Antibody Fv mutations against a Microbacteriaceae heavy metal transporter

The surface this antibody Fv covers is made of helical stretches and neighbouring loops, with acidic side chains set beside small and hydrophobic ones. It belongs to a heavy metal transporter from Microbacteriaceae, and the sequence may be just one domain of that protein. All structures and outcomes here are computed predictions, and none is an experimental measurement.

Target: MASTCACCAPSQSAAVPPVSTKSDSATTAEFGVTGMTCSHCVGAVTEEIGGIEGVSDVRVELVVGGTSTVTVVSDRPISQGVVAAAVDEAGYVLAPTS

Starting Fv: VH: QVQLVQSGAEVKKPGSSVKVSCKASGYIDDRLNIHWVRQAPGQGLEWMGWIIPKSGWAQYNEKFKGRVTITADKSTSTAYMELSSLRSEDTAVYYCARLKITGGYWGQGTTVTVSS VL: DIQMTQSPSSLSASVGDRVTITCKASQNIYNVLAWYQQKPGKAPKSLISSASTLQSGVPSRFSGSGSGTDFTLTISSLQPEDFATYFCQQNLVVPLTFGQGTKVEIK

Co-folded model of the target and the binder:
């Protein structure tokens, strides 16, 4: 007869993406940064990116002589342009995504 | 404001090398990076590469791979660009520049003429 | 690489004219675009950063606008000293790339 359940959570479909909400969730994004050679370079980049509104964590996987991976955890999407400005203030430049 | 002063004009034969200097003065910020850009006569601007003088790390445009070397001497606040195996098409004005997103500042340029 | 394409390649205008130069990026560069002025025999001079931010000492007749892929430099009332070639540049990612330039000539 009438269904009493208005919520149709997937019974267990791993292929169904979860419903996304803004509260209590964080987004992560990765950016390539060229020119970092040591731990104090990491500190400068972490400081500048950490100052962006909405950013809660910054992690750097340093690759000397190449492109280092910077992971940005935030409560909202952070555009590549905003990250580029922060990286530039630290004295570095973004690597291309492709 | 930082000033970038470059070495004087050079005339070179094909197959030789040239080394252009770029001295920074009035600068105290240790986040300085130096870019090299060239401009052939009547042509646009072409990015050659850059260096972070603090670490000595440099990156190059693939077009110049194997022919360009960018170095820095922190004790003299001077960056260098060396281009080897010169060809006539390397005739250009070579600039050093600080190319920040918030604003760029350029050296006066160094004319390099490659002729037989 | 991000290609930067300027239009027009050259133009002639009279003193007092409004001049508009466009720059198109081959992909989204957000607002990470600079404009430079270069006079014959001189190094480029920074005019506009971050698409629209006027640099210190640059006359207010210069302005920049746009974001994403389409950008415009405007000179609201052309002056004799504005004879120059104007370049756009993306500073989002390496390699840094420049537009081919727009030569502004006075009639």
């Amino acid at each position: 007869m009438a269904s009493t359940c208005a919520c149709c959570a997937p019974s267990q479909s791993a292929a169904v993406p979860p419903v996304s909400t803004k509260s209590d969730s964080a987004t992560t994004a990765e950016f390539g940064v060229t020119g970092m050679t040591c731990s104090h370079c990491v500190g400068a980049v972490t400081e500048e990116i950490g100052g962006i509104e909405g950013v809660s964590d910054v992690r750097v996987e340093l690759v000397v002589g190449g492109t280092s991976t910077v992971t940005v955890v935030s409560d909202r999407p952070i555009s590549q342009g905003v990250v580029a400005a922060a990286v530039d203030e630290a004295g570095y430049v973004l690597a291309p995504t492709s | 404001q930082v000033q970038l002063v470059q070495s004087g004009a050079e005339v070179k034969k094909p197959g030789s090398s040239v080394k252009v200097s770029c001295k920074a003065s009035g600068y105290i910020d240790d986040r300085l990076n130096i870019h090299w850009v060239r401009q052939a006569p009547g042509q646009g601007l072409e990015w050659m590469g850059w260096i972070i003088p603090k670490s000595g790390w440099a990156q190059y445009n693939e077009k110049f791979k194997g022919r360009v070397t960018i170095t820095a001497d922190k004790s003299t606040s001077t960056a260098y660009m060396e281009l080897s195996s010169l060809r006539s098409e390397d005739t250009a004005v070579y600039y050093c520049a600080r190319l920040k997103i918030t604003g760029g500042y350029w050296g006066q340029g160094t004319t390099v003429t490659v002729s037989s | 690489d991000i290609q930067m394409t300027q239009s027009p390649s050259s133009l002639s205008a009279s003193v007092g004219d409004r001049v508009t130069i466009t720059c198109k990026a081959s992909q989204n560069i957000y607002n990470v675009l600079a404009w430079y002025q270069q006079k014959p025999g001189k190094a480029p001079k920074s005019l506009i950063s971050s698409a629209s931010t006027l640099q210190s000492g640059v006359p207010s007749r210069f302005s920049g606008s746009g974001s994403g892929t389409d950008f415009t430099l405007t000179i609201s009332s052309l002056q004799p000293e504005d004879f120059a070639t104007y370049f756009c540049q993306q500073n989002l990612v390496v390699p840094l790339t420049f537009g081919q330039g727009t030569k502004v000539e006075i009639k």

Numbering runs sequentially along each chain, not by an antibody scheme. Binder residues are labelled VH or VL, and unlabelled residues are the target's. Each mutant is made from, and compared with, the parent sequence, meaning the best design so far.

VL p.Leu92Val shortens a CDR-L3 side chain that rests against target Gln80. It yields a binder predicted to grip about as firmly as the parent sequence, and is not carried forward. Valine still reaches Gln80, while VH Lys54 picks up Ala6 and VH Ile101 picks up Ala85. Either aliphatic side chain seems adequate here.

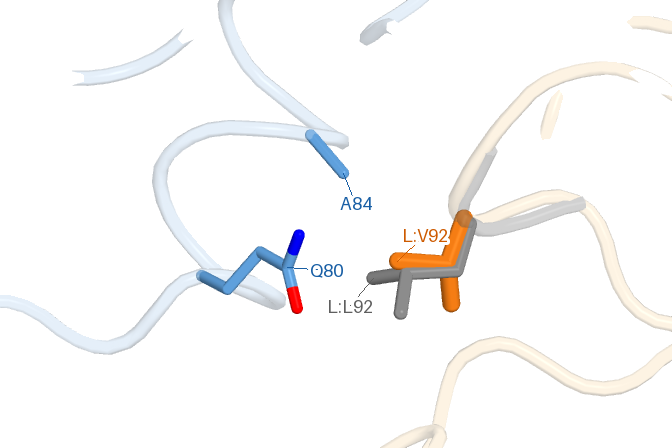
VL p.Leu92Val beside target Gln80 and Ala84, with the old side chain gray, the new one orange and the target blue. Only one of the repeated predictions is pictured each time, with dashes for its possible hydrogen bonds; the text follows the consensus of the predictions, so the two can differ.

VH p.Arg31Leu / VL p.Val32Asn alters both CDR1 loops. VH Arg31 forms a salt bridge with Glu48, hydrogen-bonds to the Glu89 backbone and lies against Ala90, while VL Val32 touches Gly81. Versus the parent sequence, this mutant is probably the far weaker binder. No reliable pose emerges. Leucine cannot make arginine's polar bonds and asparagine makes a nonpolar contact polar, so either could be responsible.

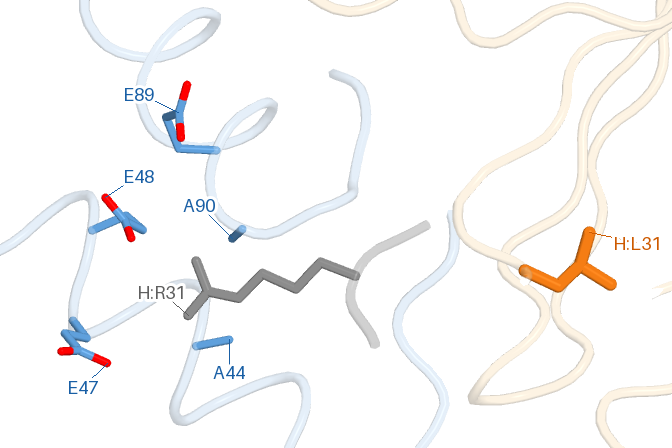
VH p.Arg31Leu with target Glu47, Glu48, Glu89 and Ala90.

In VH p.Ile52Val / VL p.Tyr30Leu, the CDR-H2 isoleucine originally sits on Gly35 and Tyr92, and the CDR-L1 tyrosine spans Ser79, Gln80 and Gly81. The predicted hold on the target is much looser. Valine keeps only Tyr92 and leucine only Gln80, and VL Val94 loses its backbone hydrogen bond to Leu94. Fresh packing by VH Arg31 and VH Trp50 apparently cannot offset the reduced coverage.

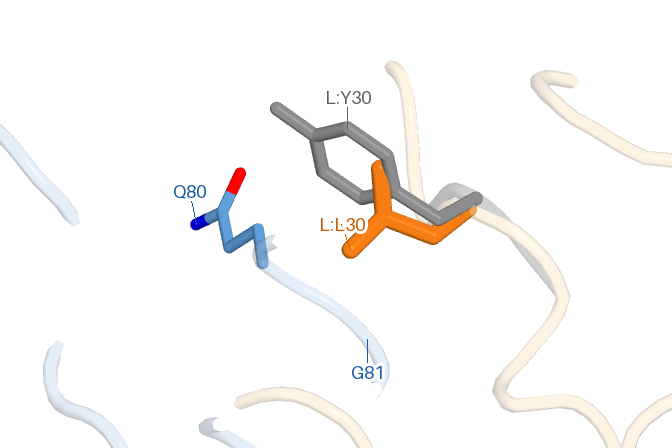
VL p.Tyr30Leu next to target Gln80 and Gly81.

VH p.Leu99Glu puts an acid in CDR-H3, where leucine only grazes Asp88. The modelled interaction is severely undermined, with no dependable pose. Repulsion from Asp88 is possible, but so slight a contact suggests that leucine's main job is supporting the loop.

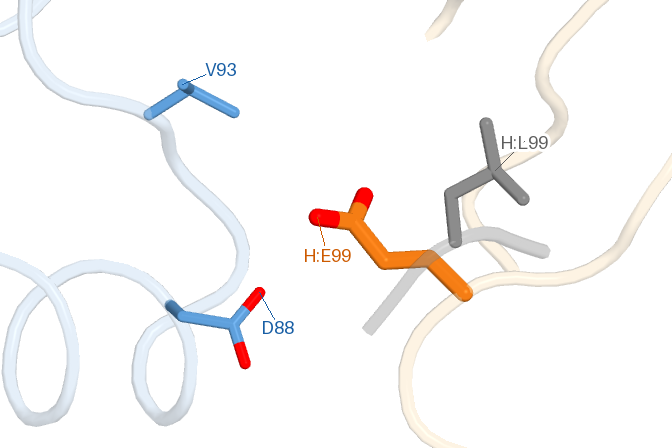
VH p.Leu99Glu near target Asp88 and Val93.

VH p.Ile101Tyr / VL p.Val94Asn changes both CDR3 loops. VH Ile101 nestles against Ala84 and Asp88, bonding to the latter through its backbone. VL Val94 touches target Val93 and shares a backbone hydrogen bond with Leu94. Frankly, the prediction looks like a large step backward, and the complex cannot be placed with confidence. Tyrosine may crowd the helix, or asparagine may suit its hydrophobic neighbour poorly.

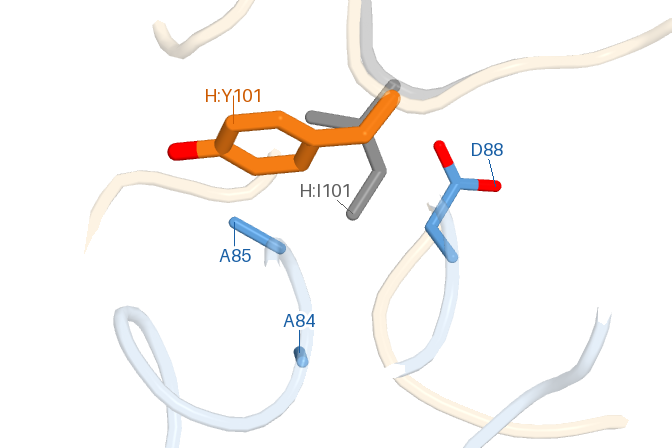
VH p.Ile101Tyr with target Ala84, Ala85 and Asp88.

VH p.Arg31Trp / VL p.Val93Pro replaces the arginine bonded to Glu48 and Glu89, and a CDR-L3 valine lying along Leu94, Ala95 and Pro96. The resulting binder is expected to grip less firmly than the parent sequence. Tryptophan finds no stable partner and proline retains only Pro96, although VH Leu32 now meets Gly91. Both mutated sites give up contacts, so both may contribute.

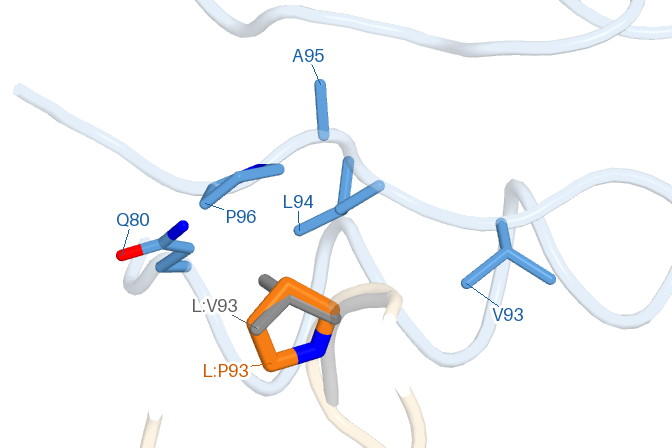
VL p.Val93Pro with target Val93, Leu94, Ala95 and Pro96.

VH p.Ile52Leu / VH p.Lys100Leu exchanges the isoleucine on Gly35 and Tyr92, and the CDR-H3 lysine that forms salt bridges with Asp88 and Glu89. This is probably a much weaker binder than the parent sequence. VH Leu52 preserves its position's contacts, but VH Leu100 merely brushes Asp88. Lost charge pairing is the more visible explanation, though it is not tested alone.

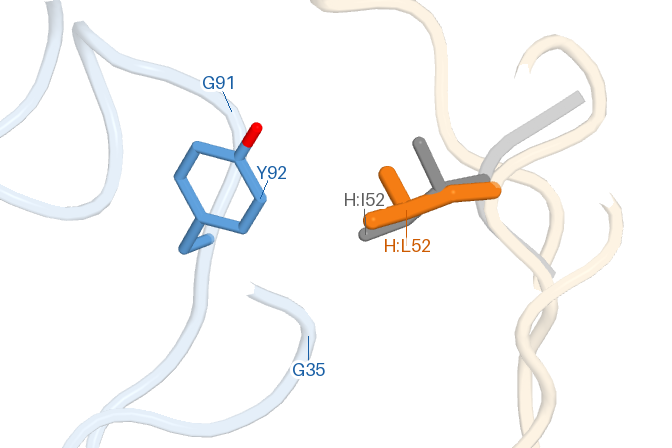
VH p.Ile52Leu among target Gly35, Gly91 and Tyr92.

VH p.Leu99Pro returns to the leucine at the fringe of Asp88. Its computed effect is a far looser hold, without a trustworthy pose. Proline adds no charge, so repulsion cannot explain both mutations at this position. More likely, CDR-H3 depends on leucine for its shape.

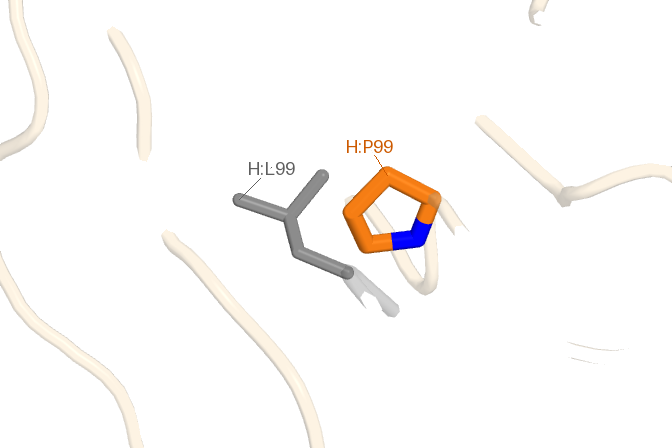
VH p.Leu99Pro, with no target residue near enough to show.

VH p.Gly56Ser / VH p.Lys100Leu combines a CDR-H2 glycine that makes no lasting contact with the lysine paired to Asp88 and Glu89. These mutations undermine the predicted interaction. Serine stays clear of the target, leucine hardly reaches Asp88, and the bridge from VH Arg31 to Glu48 disappears. Both mutants lacking the lysine fare poorly, which suggests that its charge matters, although each carries another mutation.

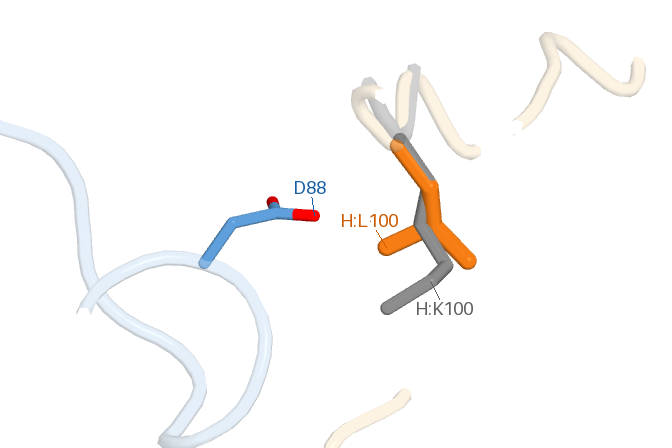
VH p.Lys100Leu beside target Asp88.

VL p.Tyr30Leu is next tried alone, removing the ring that covers Ser79, Gln80 and Gly81. In the model it looks like a major step backward, leaving no convincing pose. A broad ring presumably covers these residues as leucine cannot. This mutation could account for the earlier loss alongside VH p.Ile52Val, whose own effect remains unknown.

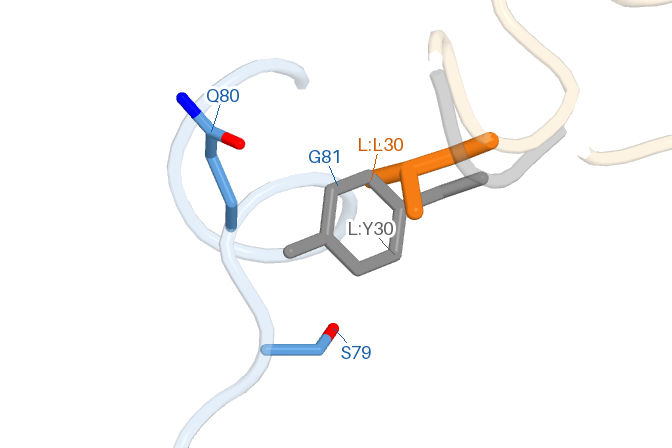
VL p.Tyr30Leu with target Ser79, Gln80 and Gly81.

VH p.Ile101Tyr / VL p.Leu96Tyr replaces the isoleucine on Ala84 and Asp88 and a CDR-L3 leucine that skims target Val93. It yields a binder whose predicted grip is far weaker than that of the parent sequence. No pose is well defined. The recurrence of VH Tyr101 hints at limited room against the helix, but neither tyrosine is isolated.

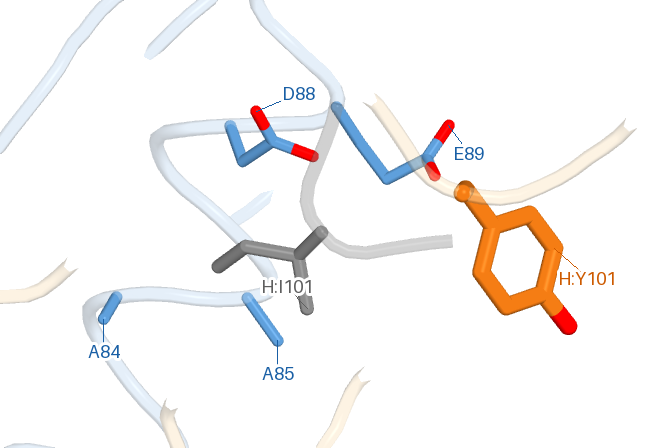
VH p.Ile101Tyr against target Ala84, Ala85, Asp88 and Glu89.

VH p.Arg31Asn / VH p.Ile52Lys changes the arginine that engages Glu48, Glu89 and Ala90, and the isoleucine over Gly35 and Tyr92. Versus the parent sequence, it is probably an equally good binder, and it is not kept. Asparagine preserves the Glu89 backbone bond and touches Gly91. Lysine bonds to the Gly91 backbone while still lying on Tyr92. Nearby contacts shuffle, with VH Lys100 losing its Glu89 bridge and gaining a bond to the Asp88 backbone. The Glu48 bridge thus seems dispensable here, perhaps because backbone bonds compensate.

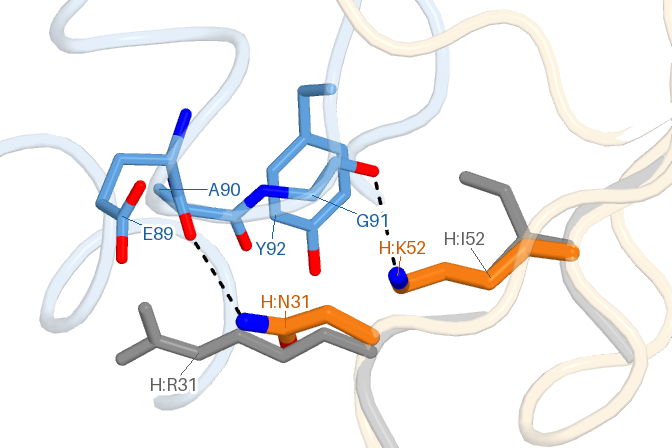
VH p.Arg31Asn / VH p.Ile52Lys with target Glu89, Ala90, Gly91 and Tyr92.

VH p.Arg31Gly / VL p.Tyr30Arg removes the side chain bonded to Glu48 and Glu89 and replaces the ring over Ser79 to Gly81. The expected hold is much looser, and the pose is uncertain. Glycine has no side chain to bond with, and arginine probably mimics the ring poorly, but their effects cannot be separated.

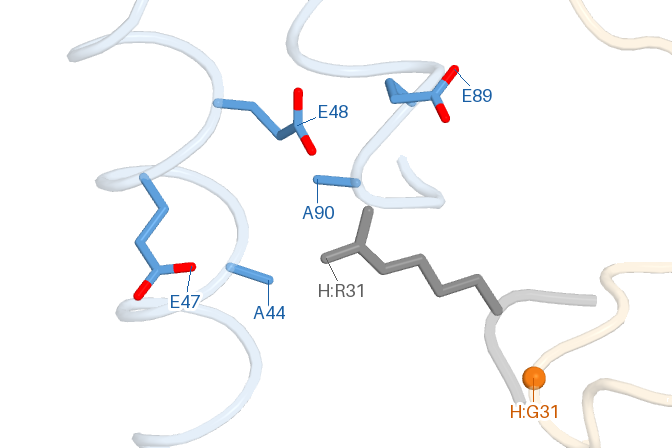
VH p.Arg31Gly with target Glu47, Glu48, Glu89 and Ala90.

VH p.Arg31Ile changes only the arginine that meets Glu48, Glu89 and Ala90. The interaction is predicted to be undermined, and isoleucine makes no persistent contact. Together with the asparagine mutant, this suggests that the position wants a side chain able to donate a hydrogen bond to the Glu89 backbone.

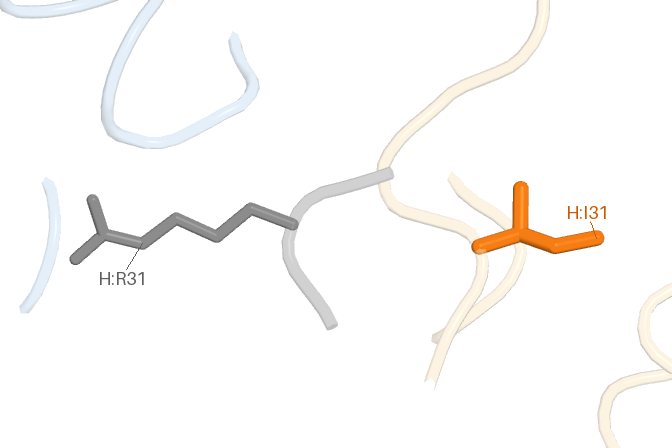
VH p.Arg31Ile, with no target residue within the view.

VH p.Lys54Arg / VL p.Asn31Asp alters a CDR-H2 lysine in faint contact with His40 and a CDR-L1 asparagine with no regular partner. In the model this mutant looks like an improvement, and it becomes the parent sequence. Arginine hydrogen-bonds to Tyr92, while aspartate remains off the target. The guanidinium group's reach is a plausible cause, but neither mutation is tested separately.

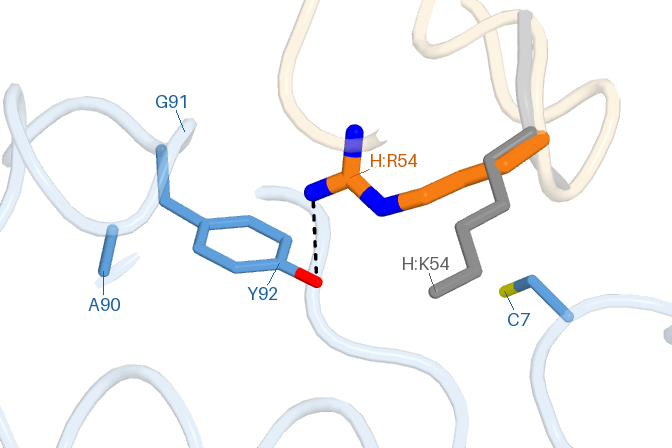
VH p.Lys54Arg near target Cys7, Ala90, Gly91 and Tyr92.

VH p.Gly104Ser adds a small side chain at a CDR-H3 position with no consistent target contact. It gives a binder computed to grip about as firmly as the parent sequence, which is retained. Serine also stays out of the interface and is apparently easy to accommodate.

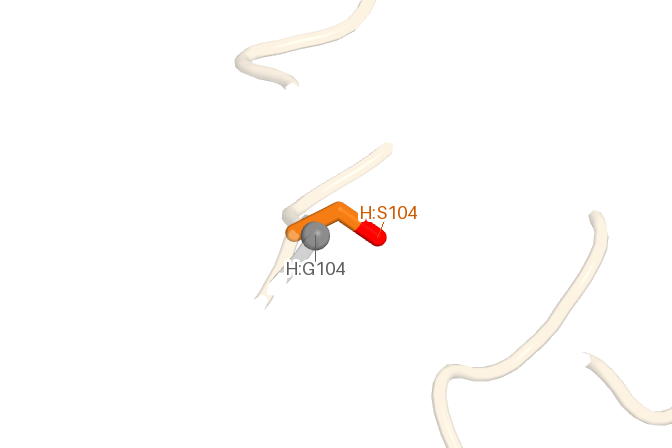
VH p.Gly104Ser, with no target residue close enough to draw.

VH p.Thr102Pro replaces a CDR-H3 threonine that lightly touches Asp88 and Glu89. Against the parent sequence, this is probably a far weaker binder, and no credible pose is found. Proline restricts the backbone and removes its amide hydrogen, which may displace neighbouring VH Lys100 and VH Ile101.

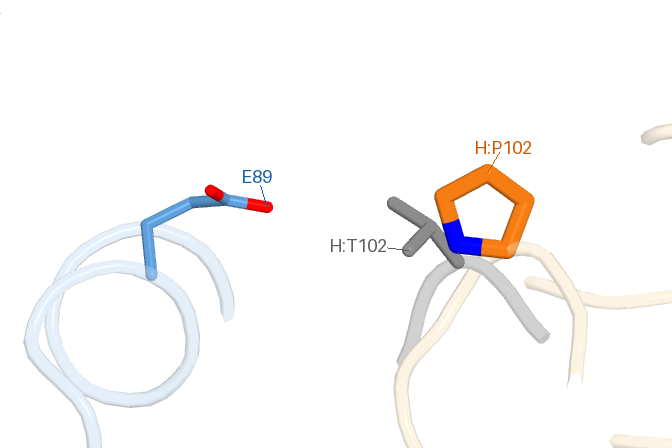
VH p.Thr102Pro beside target Glu89.

VL p.Asn91His enlarges a CDR-L3 residue that has no sustained contact with the target. The predicted hold is tighter, and the mutant becomes the parent sequence. Histidine just reaches Asp88 and target Val93, and VH Ile101 gains Ala85. The ring may fill space and settle CDR-H3 against the helix, though such light contacts explain the gain only partly.

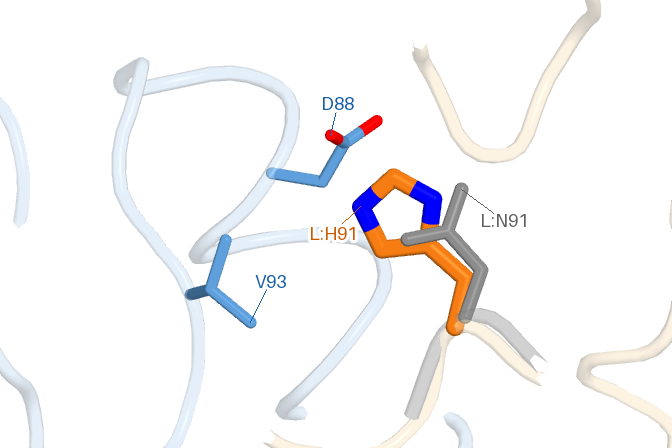
VL p.Asn91His with target Asp88 and Val93.

The best design overall carries VH p.Lys54Arg / VL p.Asn31Asp / VL p.Asn91His. It is predicted to bind far better than the starting Fv, with a confidently modelled interface.

Final Fv: VH: QVQLVQSGAEVKKPGSSVKVSCKASGYIDDRLNIHWVRQAPGQGLEWMGWIIPRSGWAQYNEKFKGRVTITADKSTSTAYMELSSLRSEDTAVYYCARLKITGGYWGQGTTVTVSS VL: DIQMTQSPSSLSASVGDRVTITCKASQNIYDVLAWYQQKPGKAPKSLISSASTLQSGVPSRFSGSGSGTDFTLTISSLQPEDFATYFCQQHLVVPLTFGQGTKVEIK

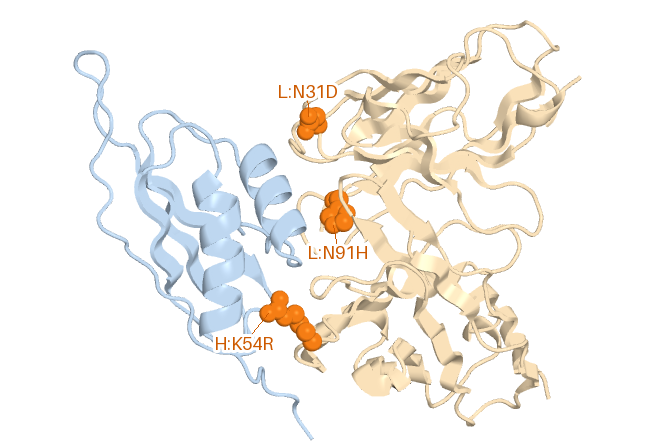
The whole final complex, with the target pale blue, the binder pale orange and side chains that differ from the start as orange spheres.

In this model VH Arg31 bridges to both Glu47 and Glu48, and VH Lys100 bridges to Glu89. The bond from VH Arg54 to Tyr92 is not among the final contacts, so that explanation stays tentative.

For this target, the predictions favor polar donors facing the acidic helical surface: lysine at VH 100, and arginine at VH 31, where asparagine is tolerated alongside VH Lys52. They favor tyrosine at VL 30 over Ser79 to Gly81, and a compact hydrophobic residue at VH 101 against Ala84, Ala85 and Asp88. VL Val93 and VL Val94 supply nonpolar packing and a backbone bond along target Val93 to Pro96. VH Asn33, VH Trp50 and VH Trp57 cover the Gly91 and Gly35 loops, but are never mutated.

The predicted gains come from positions that start at the margins, with histidine at VL 91 and the pairing of VH Arg54 with VL Asp31. The predictions argue against nonpolar replacements at VH 31 or VH 100, leucine at VL 30, probably tyrosine at VH 101, glutamate at VH 99, and proline at VH 99 or VH 102, where even residues that scarcely meet the target seem to hold CDR-H3 in shape.